# Fitting a helical minibinder to an McjB-like domain

How can the side chains of fairly rigid helices cover a greasy, uneven surface while accommodating the charges at its edge? That was the problem posed by our target, a microcin J25-processing protein McjB C-terminal domain-containing protein. The site mixed helices, strands and loops, with nonpolar residues lying beside lysine and arginine.

Target sequence: MTTEMTMPRRGAGAGGVRLRAAIAAAFVLARLKPGRLRRVLARCSRGARPASYAETLEVLEAVVATSRRCASRYGCLPRSVAVALACRMSGVWPDWCAGVWATPPFSPHAWVLAQGRTVGEQAEAADLRPLMVVTVREGSQGERGGGDDDGNGTAGSGSGSGPGPGQTA

Starting binder, a 78-residue minibinder: SMQMYIDFLAFAIDLAQIVLREVRRAIAEARRRGFEPDSGVPPAPGGFTPAELRASRRDLREIYREMRAELARLRAAQ

Here is the predicted structure of the unmutated complex.
Amino acid sequence: MTTEMTMPRRGAGAGGVRLRAAIAAAFVLARLKPGRLRRVLARCSRGARPASYAETLEVLEAVVATSRRCASRYGCLPRSVAVALACRMSGVWPDWCAGVWATPPFSPHAWVLAQGRTVGEQAEAADLRPLMVVTVREGSQGERGGGDDDGNGTAGSGSGSGPGPGQTA
Amino acid sequence: SMQMYIDFLAFAIDLAQIVLREVRRAIAEARRRGFEPDSGVPPAPGGFTPAELRASRRDLREIYREMRAELARLRAAQ
């Protein structure tokens, strides 16, 4: 019996439901105050391994293809949360960031990093000033104050994209 | 769509204020532990130096002030 060469449909049906659930949850979570959002995302990230750039980009492309609101110019907060949550459902977590563009007028922005690179953004990491970061990367092990509580990601202690001169926490 | 931006700007203002409080607390804690305000030595391994915390506080104050001014302008234009 000859089976056609597999063109694997990796979880197309189940993946679609999970993706839509992540997007819906992201819009709910985007209504939270920043401190509460940070705590919720930190708990969601526990146990995940760092996401690669390629897998995060694939998720972001799926999110924007599925949700026009997430694709919109002002949809970056729910978009970034949806990407992080969808990644978590695959056992990985990108660096989730909220902050501002680094130069006046400091417009607000929310984004994800994977392997130190912004994903799906024209902006590079250096163009953005993170105010809050939720990460699982090796450099964040020192979130010991975070044990099961890593709420200090924005205080600039032990997390984020670099404690150097740009640290706003 | 403009309302989404206003809401996100308000979110970012709240975020900046939270971070400012955390930075001020960290500066005060470093001082209580005897670290000089402009020290380049982190009070905890892998943590921020007092100098970095003070630079962050300065930058955050500017960011916070500018975002608040922008929000006020947008609300007045409605």

All structures and binding effects here came from computation, and none is an experimental observation. At each step, a script made mutations in the incumbent, the best design so far, and they were carried forward only if the variant displaced it.

## 1. Phe8 to Leu, Phe11 to Trp

We began in the binder's first helix. Phe8 lay against the target's Cys76, Leu77, Pro108, His109 and Ala110, and Phe11 against its Pro34, Leu37 and Leu77. With both mutated, predicted affinity increased, and the variant became the incumbent.

Leu8 kept Cys76, Leu77 and Pro108. Trp11 retained the old contacts, reached Ala98 and hydrogen-bonded to the backbone of target Leu32, something phenylalanine's ring cannot do. The binder shifted, bringing its Ala12 onto Pro108. A better nonpolar fit with a polar anchor probably helped, though neither mutation was tested alone.

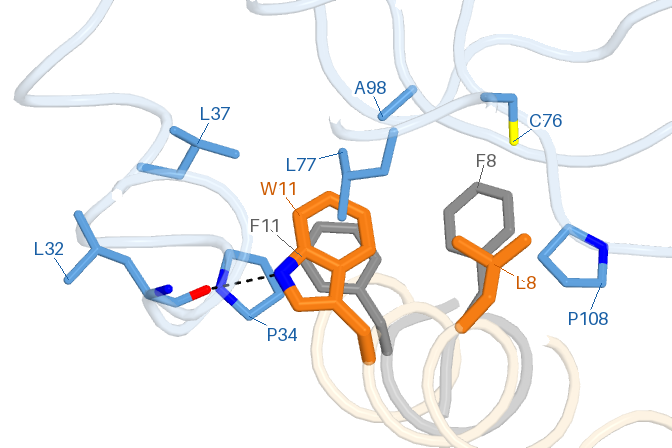
Phe8 to Leu and Phe11 to Trp near target Leu32, Pro34, Leu77 and Pro108, with old side chains gray, new ones orange and target residues blue. Here and below, any dashes link polar atoms that lie close in one sampled model; only those that persist from model to model count as bonds in the text.

## 2. Tyr5 to Phe, Ala72 to Arg

Tyr5, in the first helix, rested on the target's Tyr74 and Pro108, while Ala72, in the second, had no lasting contact. Predicted affinity was essentially unchanged. Despite a shift in pose, Phe5 kept the same partners and Arg72 found none, suggesting that the tyrosine hydroxyl contributed little.

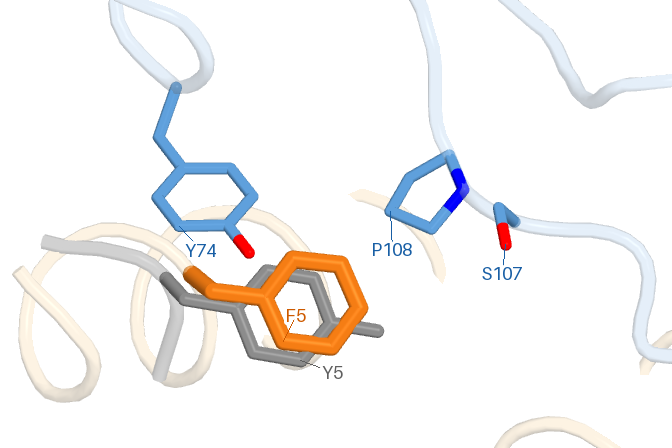
Tyr5 to Phe beside target Tyr74, Ser107 and Pro108.

## 3. Ala16 to Met, Ile63 to Leu

Ala16, in the first helix, grazed target Leu131, and Ile63, in the second, sat against Val100 and Phe106. This variant was expected to be a much weaker binder.

Both new residues kept their predecessors' contacts, but the binder moved and its Glu62 lost Phe106. Leucine branches farther from the backbone than isoleucine and may have fitted differently, although the longer Met16 could also have been responsible.

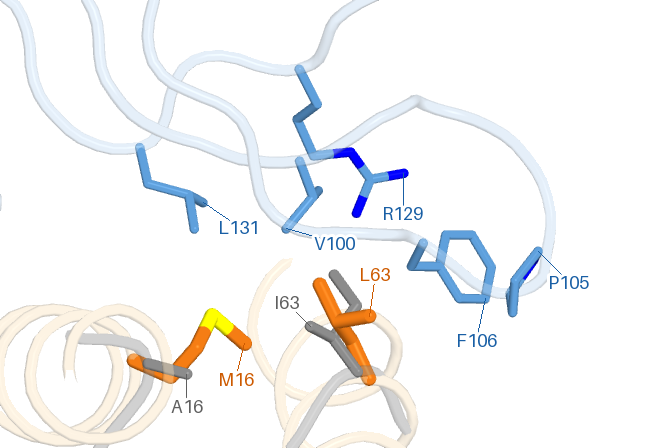
Ala16 to Met and Ile63 to Leu with target Val100, Phe106 and Leu131.

## 4. Ala16 to Val, Ser56 to Ile

Ala16, at the fringe of target Leu131, was now mutated alongside Ser56, a second-helix residue that brushed target Arg129. The modelled interaction stayed about as strong. Both replacements remained marginal, so their extra carbon probably buried little surface. The pose moved and binder Met67 reached Pro108, without evident benefit.

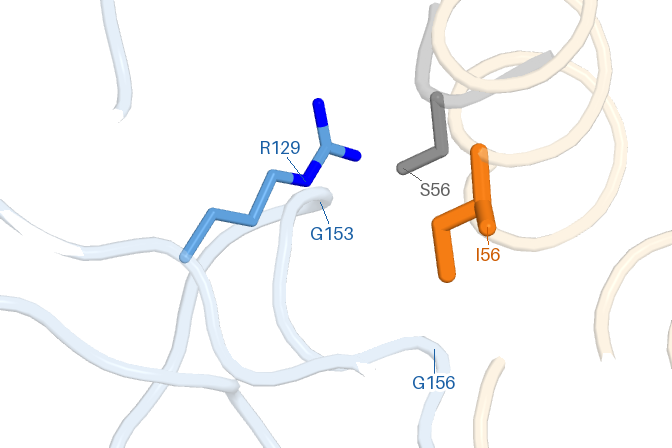
Ser56 to Ile near target Arg129, Gly153 and Gly156.

## 5. Glu22 to Ala, Arg25 to Glu

In the first helix, Glu22 formed a salt bridge with target Arg38, while Arg25 had no steady partner. The pair was predicted to leave binding much as it was.

Neither replacement engaged the target, so the bridge was gone. Binder Ile18 also lost Pro34, while Trp11 gained Met132 and Val23 gained Pro163. These gains may have compensated, or the bridge may have been worth little, as is common when water competes for the charges.

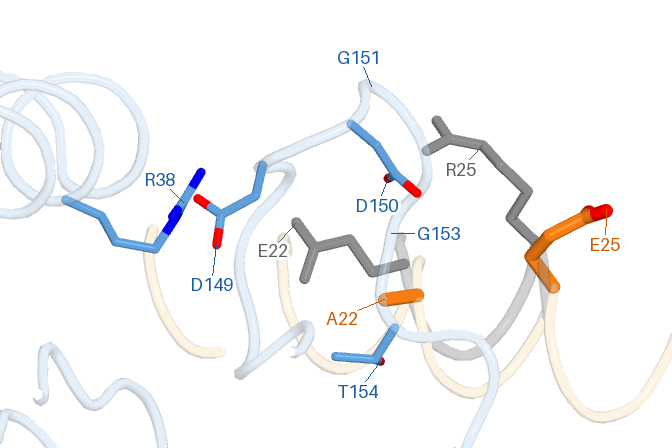
Glu22 to Ala and Arg25 to Glu near target Arg38, Asp149 and Asp150.

## 6. Met4 to Ser, Phe48 to Ser

Met4, early in the first helix, leaned on target Tyr74. Phe48, in the binder's loop, touched Gly156 in the target's glycine-rich tail. The modelled interaction got stronger, and both serines entered the incumbent.

In the shifted pose, Ser4 only skimmed Tyr74 and Ser48 had no stable contact. Lost contacts do not explain a gain. Perhaps shedding peripheral bulk let the helices settle better, but the credit could not be divided.

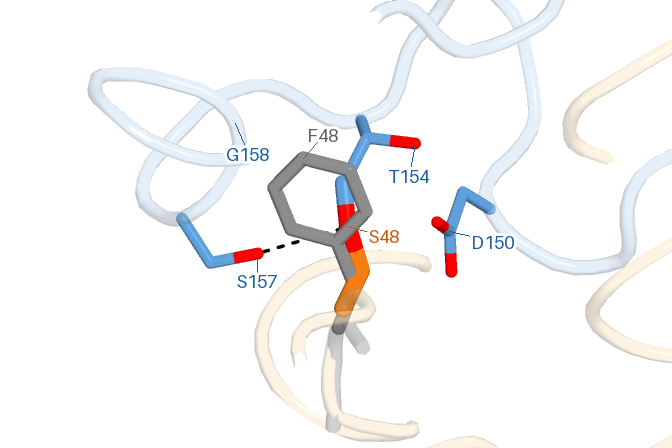
Phe48 to Ser near target Asp150, Thr154 and Ser157, with the old binder laid onto the new pose.

## 7. Leu15 to Trp, Ile63 to Gln

Leu15, in the first helix, nestled among the target's Pro34, Ala98, Leu131 and Met132, while Ile63 covered Val100 and Phe106. Predicted affinity decreased sharply.

The variant could not be placed reliably, leaving no new contacts to interpret. Tryptophan may have overfilled a leucine-sized space, and glutamine may have brought a polar amide to a surface that could not satisfy it.

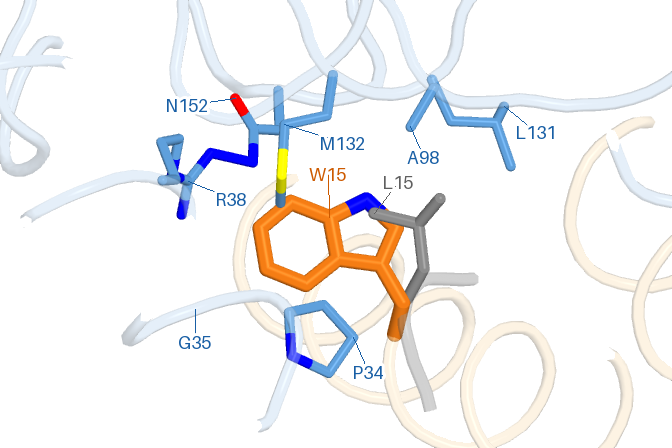
Leu15 to Trp among target Pro34, Ala98, Leu131 and Met132, with the variant laid onto the earlier design's pose.

## 8. Leu15 to Phe, Ser56 to Leu

Leu15, enclosed by those same target residues, was next paired with Ser56, which lightly touched Arg129 and Gly156. These mutations were predicted to impair binding severely.

Again, no trustworthy pose emerged. Since position 56 had already accepted isoleucine, suspicion fell on Phe15, whose rigid ring probably needed more room than was available.

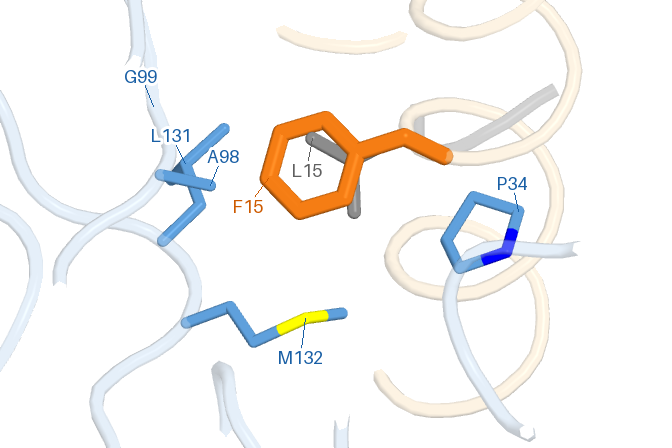
Leu15 to Phe among target Pro34, Ala98, Leu131 and Met132.

## 9. Glu62 to Arg, Ile63 to Lys

These second-helix neighbours both contacted target Phe106, and Ile63 also met Val100. The modelled interaction got far weaker.

Arg62 kept only a glancing contact with Phe106. Lys63 still reached both partners, but the binder shifted and its Met67 lost Val100. Lysine's carbon chain can lie along a nonpolar patch, yet its charge needs water, which plausibly made the fit costly. Arg62 may have added to the loss.

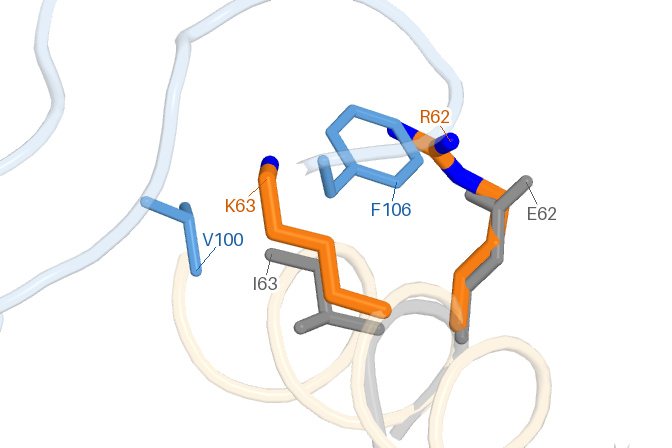
Glu62 to Arg and Ile63 to Lys beside target Val100 and Phe106, with the old binder laid onto the new pose.

## 10. Ile18 to Val, Glu66 to Phe

Ile18, in the first helix, touched target Pro34, and Glu66, in the second, lay along Phe106. Predicted affinity hardly moved.

Phe66 spread across Pro104, Pro105 and Phe106, but Val18 only grazed Gly35, Arg38 and Met132, and binder Met67 left Val100 as the pose changed. Aromatic rings suit proline-rich surfaces, so a gain there may have been offset elsewhere.

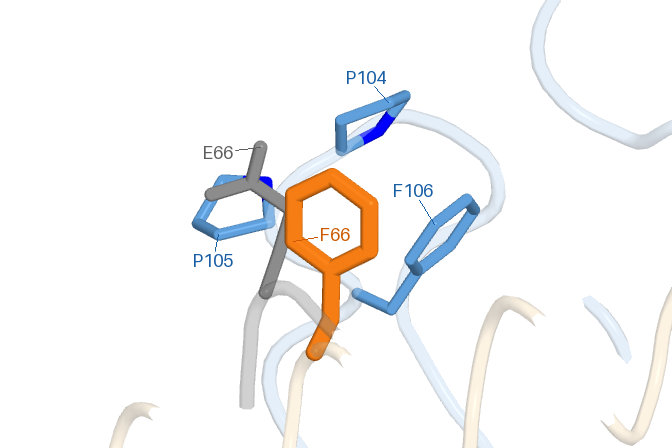
Glu66 to Phe against target Pro104, Pro105 and Phe106.

## 11. Glu62 to Asp, Met67 to Arg

In the second helix, Glu62 rested against target Phe106 and Met67 against Val100. The result was expected to be a far weaker binder.

The shorter Asp62 made no steady contact. Arg67 lay against Pro105 and Phe106 instead of Val100, hydrogen-bonding to the Pro105 backbone, while the binder shifted and its Leu9 lost Pro108. The new bond apparently could not repay the disturbed packing or the cost of bringing a charge there.

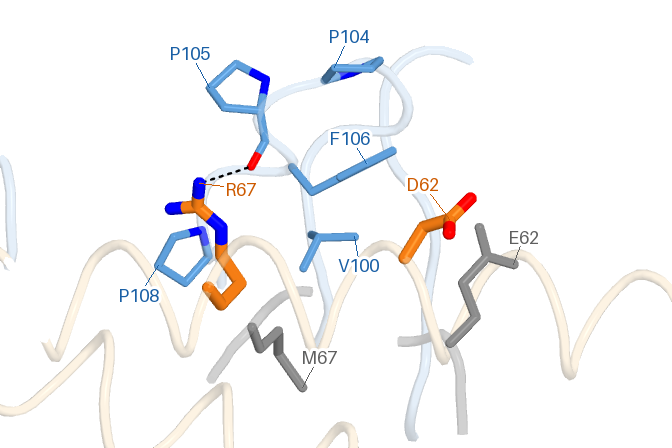
Glu62 to Asp and Met67 to Arg near target Val100, Pro105 and Phe106.

## 12. Ser48 to Phe, Ile63 to Leu

Loop residue Ser48, which had no partner, reverted to phenylalanine, while leucine again replaced Ile63 against target Val100 and Phe106. Predicted affinity decreased steeply.

Phe48 merely brushed Ser157, and Leu63 kept the old contacts. However, the pose shifted, breaking the salt bridge from binder Asp59 to Arg129 and parting Leu60 from Leu131 and Glu62 from Phe106. That last loss echoed step 3, pointing to side-chain shape at position 63, though restoring Phe48 may also have hurt.

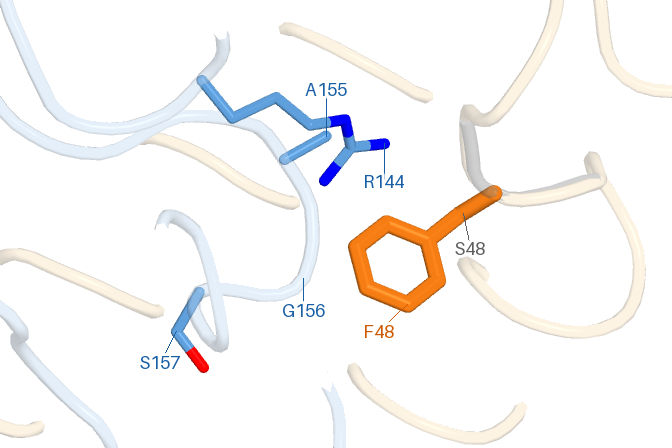
Ser48 to Phe near target Arg144, Gly156 and Ser157, with the old binder laid onto the new pose.

## 13. Ser48 to Thr, Ser56 to Gln

Ser48 was clear of the target, and Ser56 skimmed its Arg129 and Gly156. The variant was expected to bind about as well as the incumbent. Thr48 stayed unengaged, while Gln56 reached Ser161 in a shifted pose. That stretch of the target was probably too flexible to reward the contact.

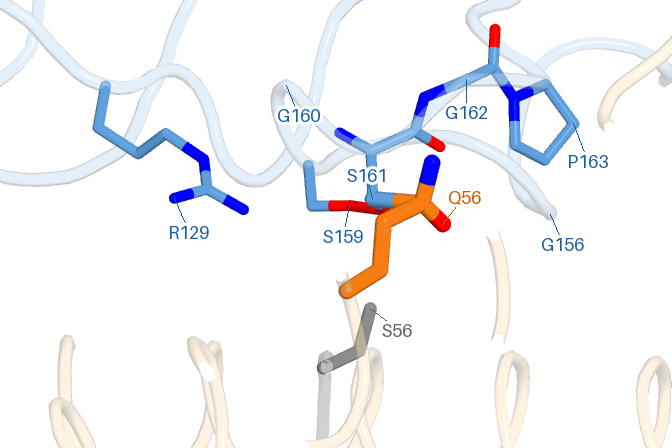
Ser56 to Gln near target Arg129, Gly156 and Ser161.

## 14. Tyr5 to Phe, Ser56 to Thr

We returned to Tyr5, against target Tyr74 and Pro108, and to Ser56, just within reach of Arg129 and Gly156. The modelled interaction held steady. The pose moved, but Phe5 preserved its contacts and Thr56 grazed Arg129. Once more, the hydroxyl at position 5 appeared dispensable.

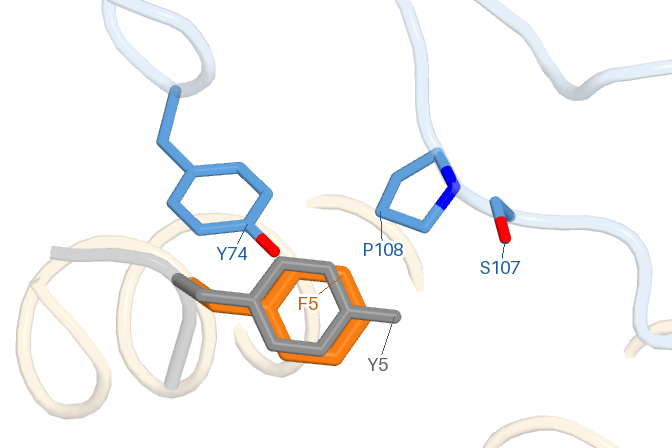
Tyr5 to Phe with target Tyr74, Ser107 and Pro108.

## 15. Leu9 to Gln, Asp14 to Glu

In the first helix, Leu9 touched target Pro108, while Asp14 formed a salt bridge with Lys33 and contacted Pro34. Predicted affinity remained about level.

Gln9 still met Pro108, and Glu14 kept Pro34 and the bridge while also lying along Lys33. With the pose shifted, binder Leu8 lost Cys76 and Leu60 lost Leu131. Both mutated positions seemed exposed enough to accept a different length or polarity.

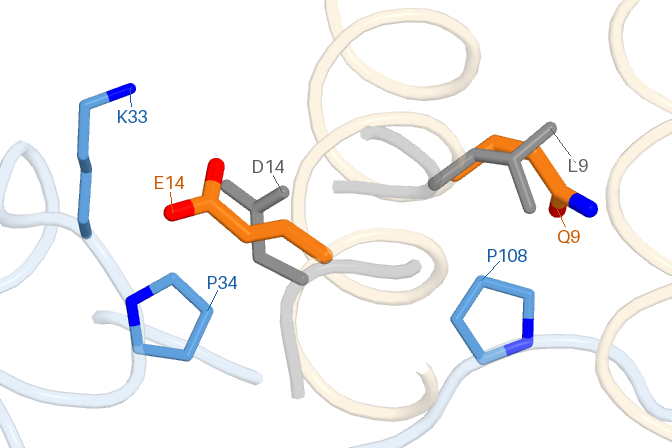
Leu9 to Gln and Asp14 to Glu beside target Lys33, Pro34 and Pro108.

## 16. Ser48 to Lys, Glu62 to Ala

Ser48 had no steady contact, and Glu62 lay against target Phe106. These mutations were predicted neither to improve nor to impair binding appreciably.

Lys48 found no partner, Ala62 only brushed Phe106, and binder Met67 lost Val100 as the pose shifted. Glutamate thus seemed inessential at position 62, making Lys63 and Arg67 the likelier causes in steps 9 and 11.

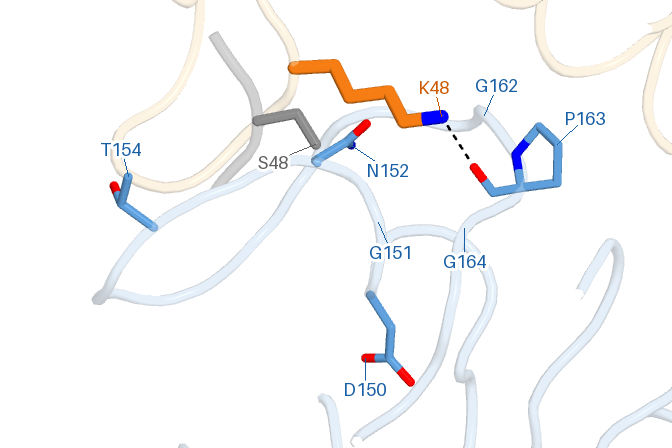
Ser48 to Lys near target Asp150, Asn152 and Pro163.

## What this target wants

The best design came from step 6 and carried Met4 to Ser, Phe8 to Leu, Phe11 to Trp and Phe48 to Ser. It had a confidently modelled interface and was expected to be a much stronger binder than the starting design.

Final binder: SMQSYIDLLAWAIDLAQIVLREVRRAIAEARRRGFEPDSGVPPAPGGSTPAELRASRRDLREIYREMRAELARLRAAQ

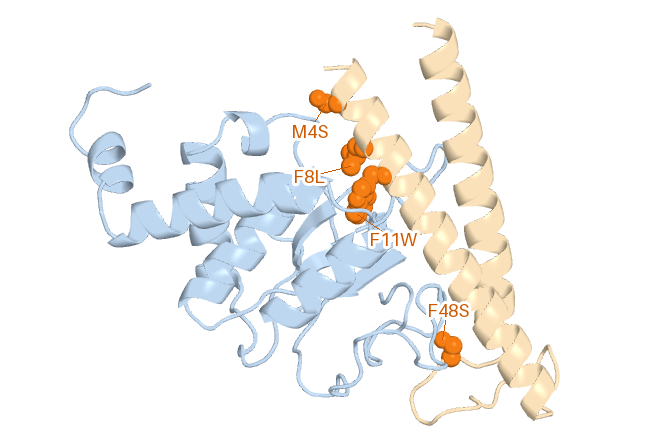
The final complex, with the target pale blue, the binder pale orange and side chains that differ from the start as orange spheres.

The predictions favored a closely fitted nonpolar core, although every mutation was judged as part of a pair. On the binder's first helix, that meant leucine at 8 against target Leu77 and Pro108, tryptophan at 11 bonding to the Leu32 backbone, and leucine at 15 among Pro34, Ala98, Leu131 and Met132. On the second, it meant isoleucine at 63 against Val100 and Phe106, with nonpolar methionine at 67.

Around that core, either tyrosine or phenylalanine served at binder position 5, and either acid at 14 paired with target Lys33. Asp59 paired with Arg129 but was never varied, while the bridge from Glu22 to Arg38 appeared expendable. Serine suited position 4, and polar residues suited 48.

The models offered no reward for reaching toward the glycine-rich tail. Above all, they argued against aromatic bulk at 15, charge at 67, and leucine, glutamine or lysine in place of Ile63.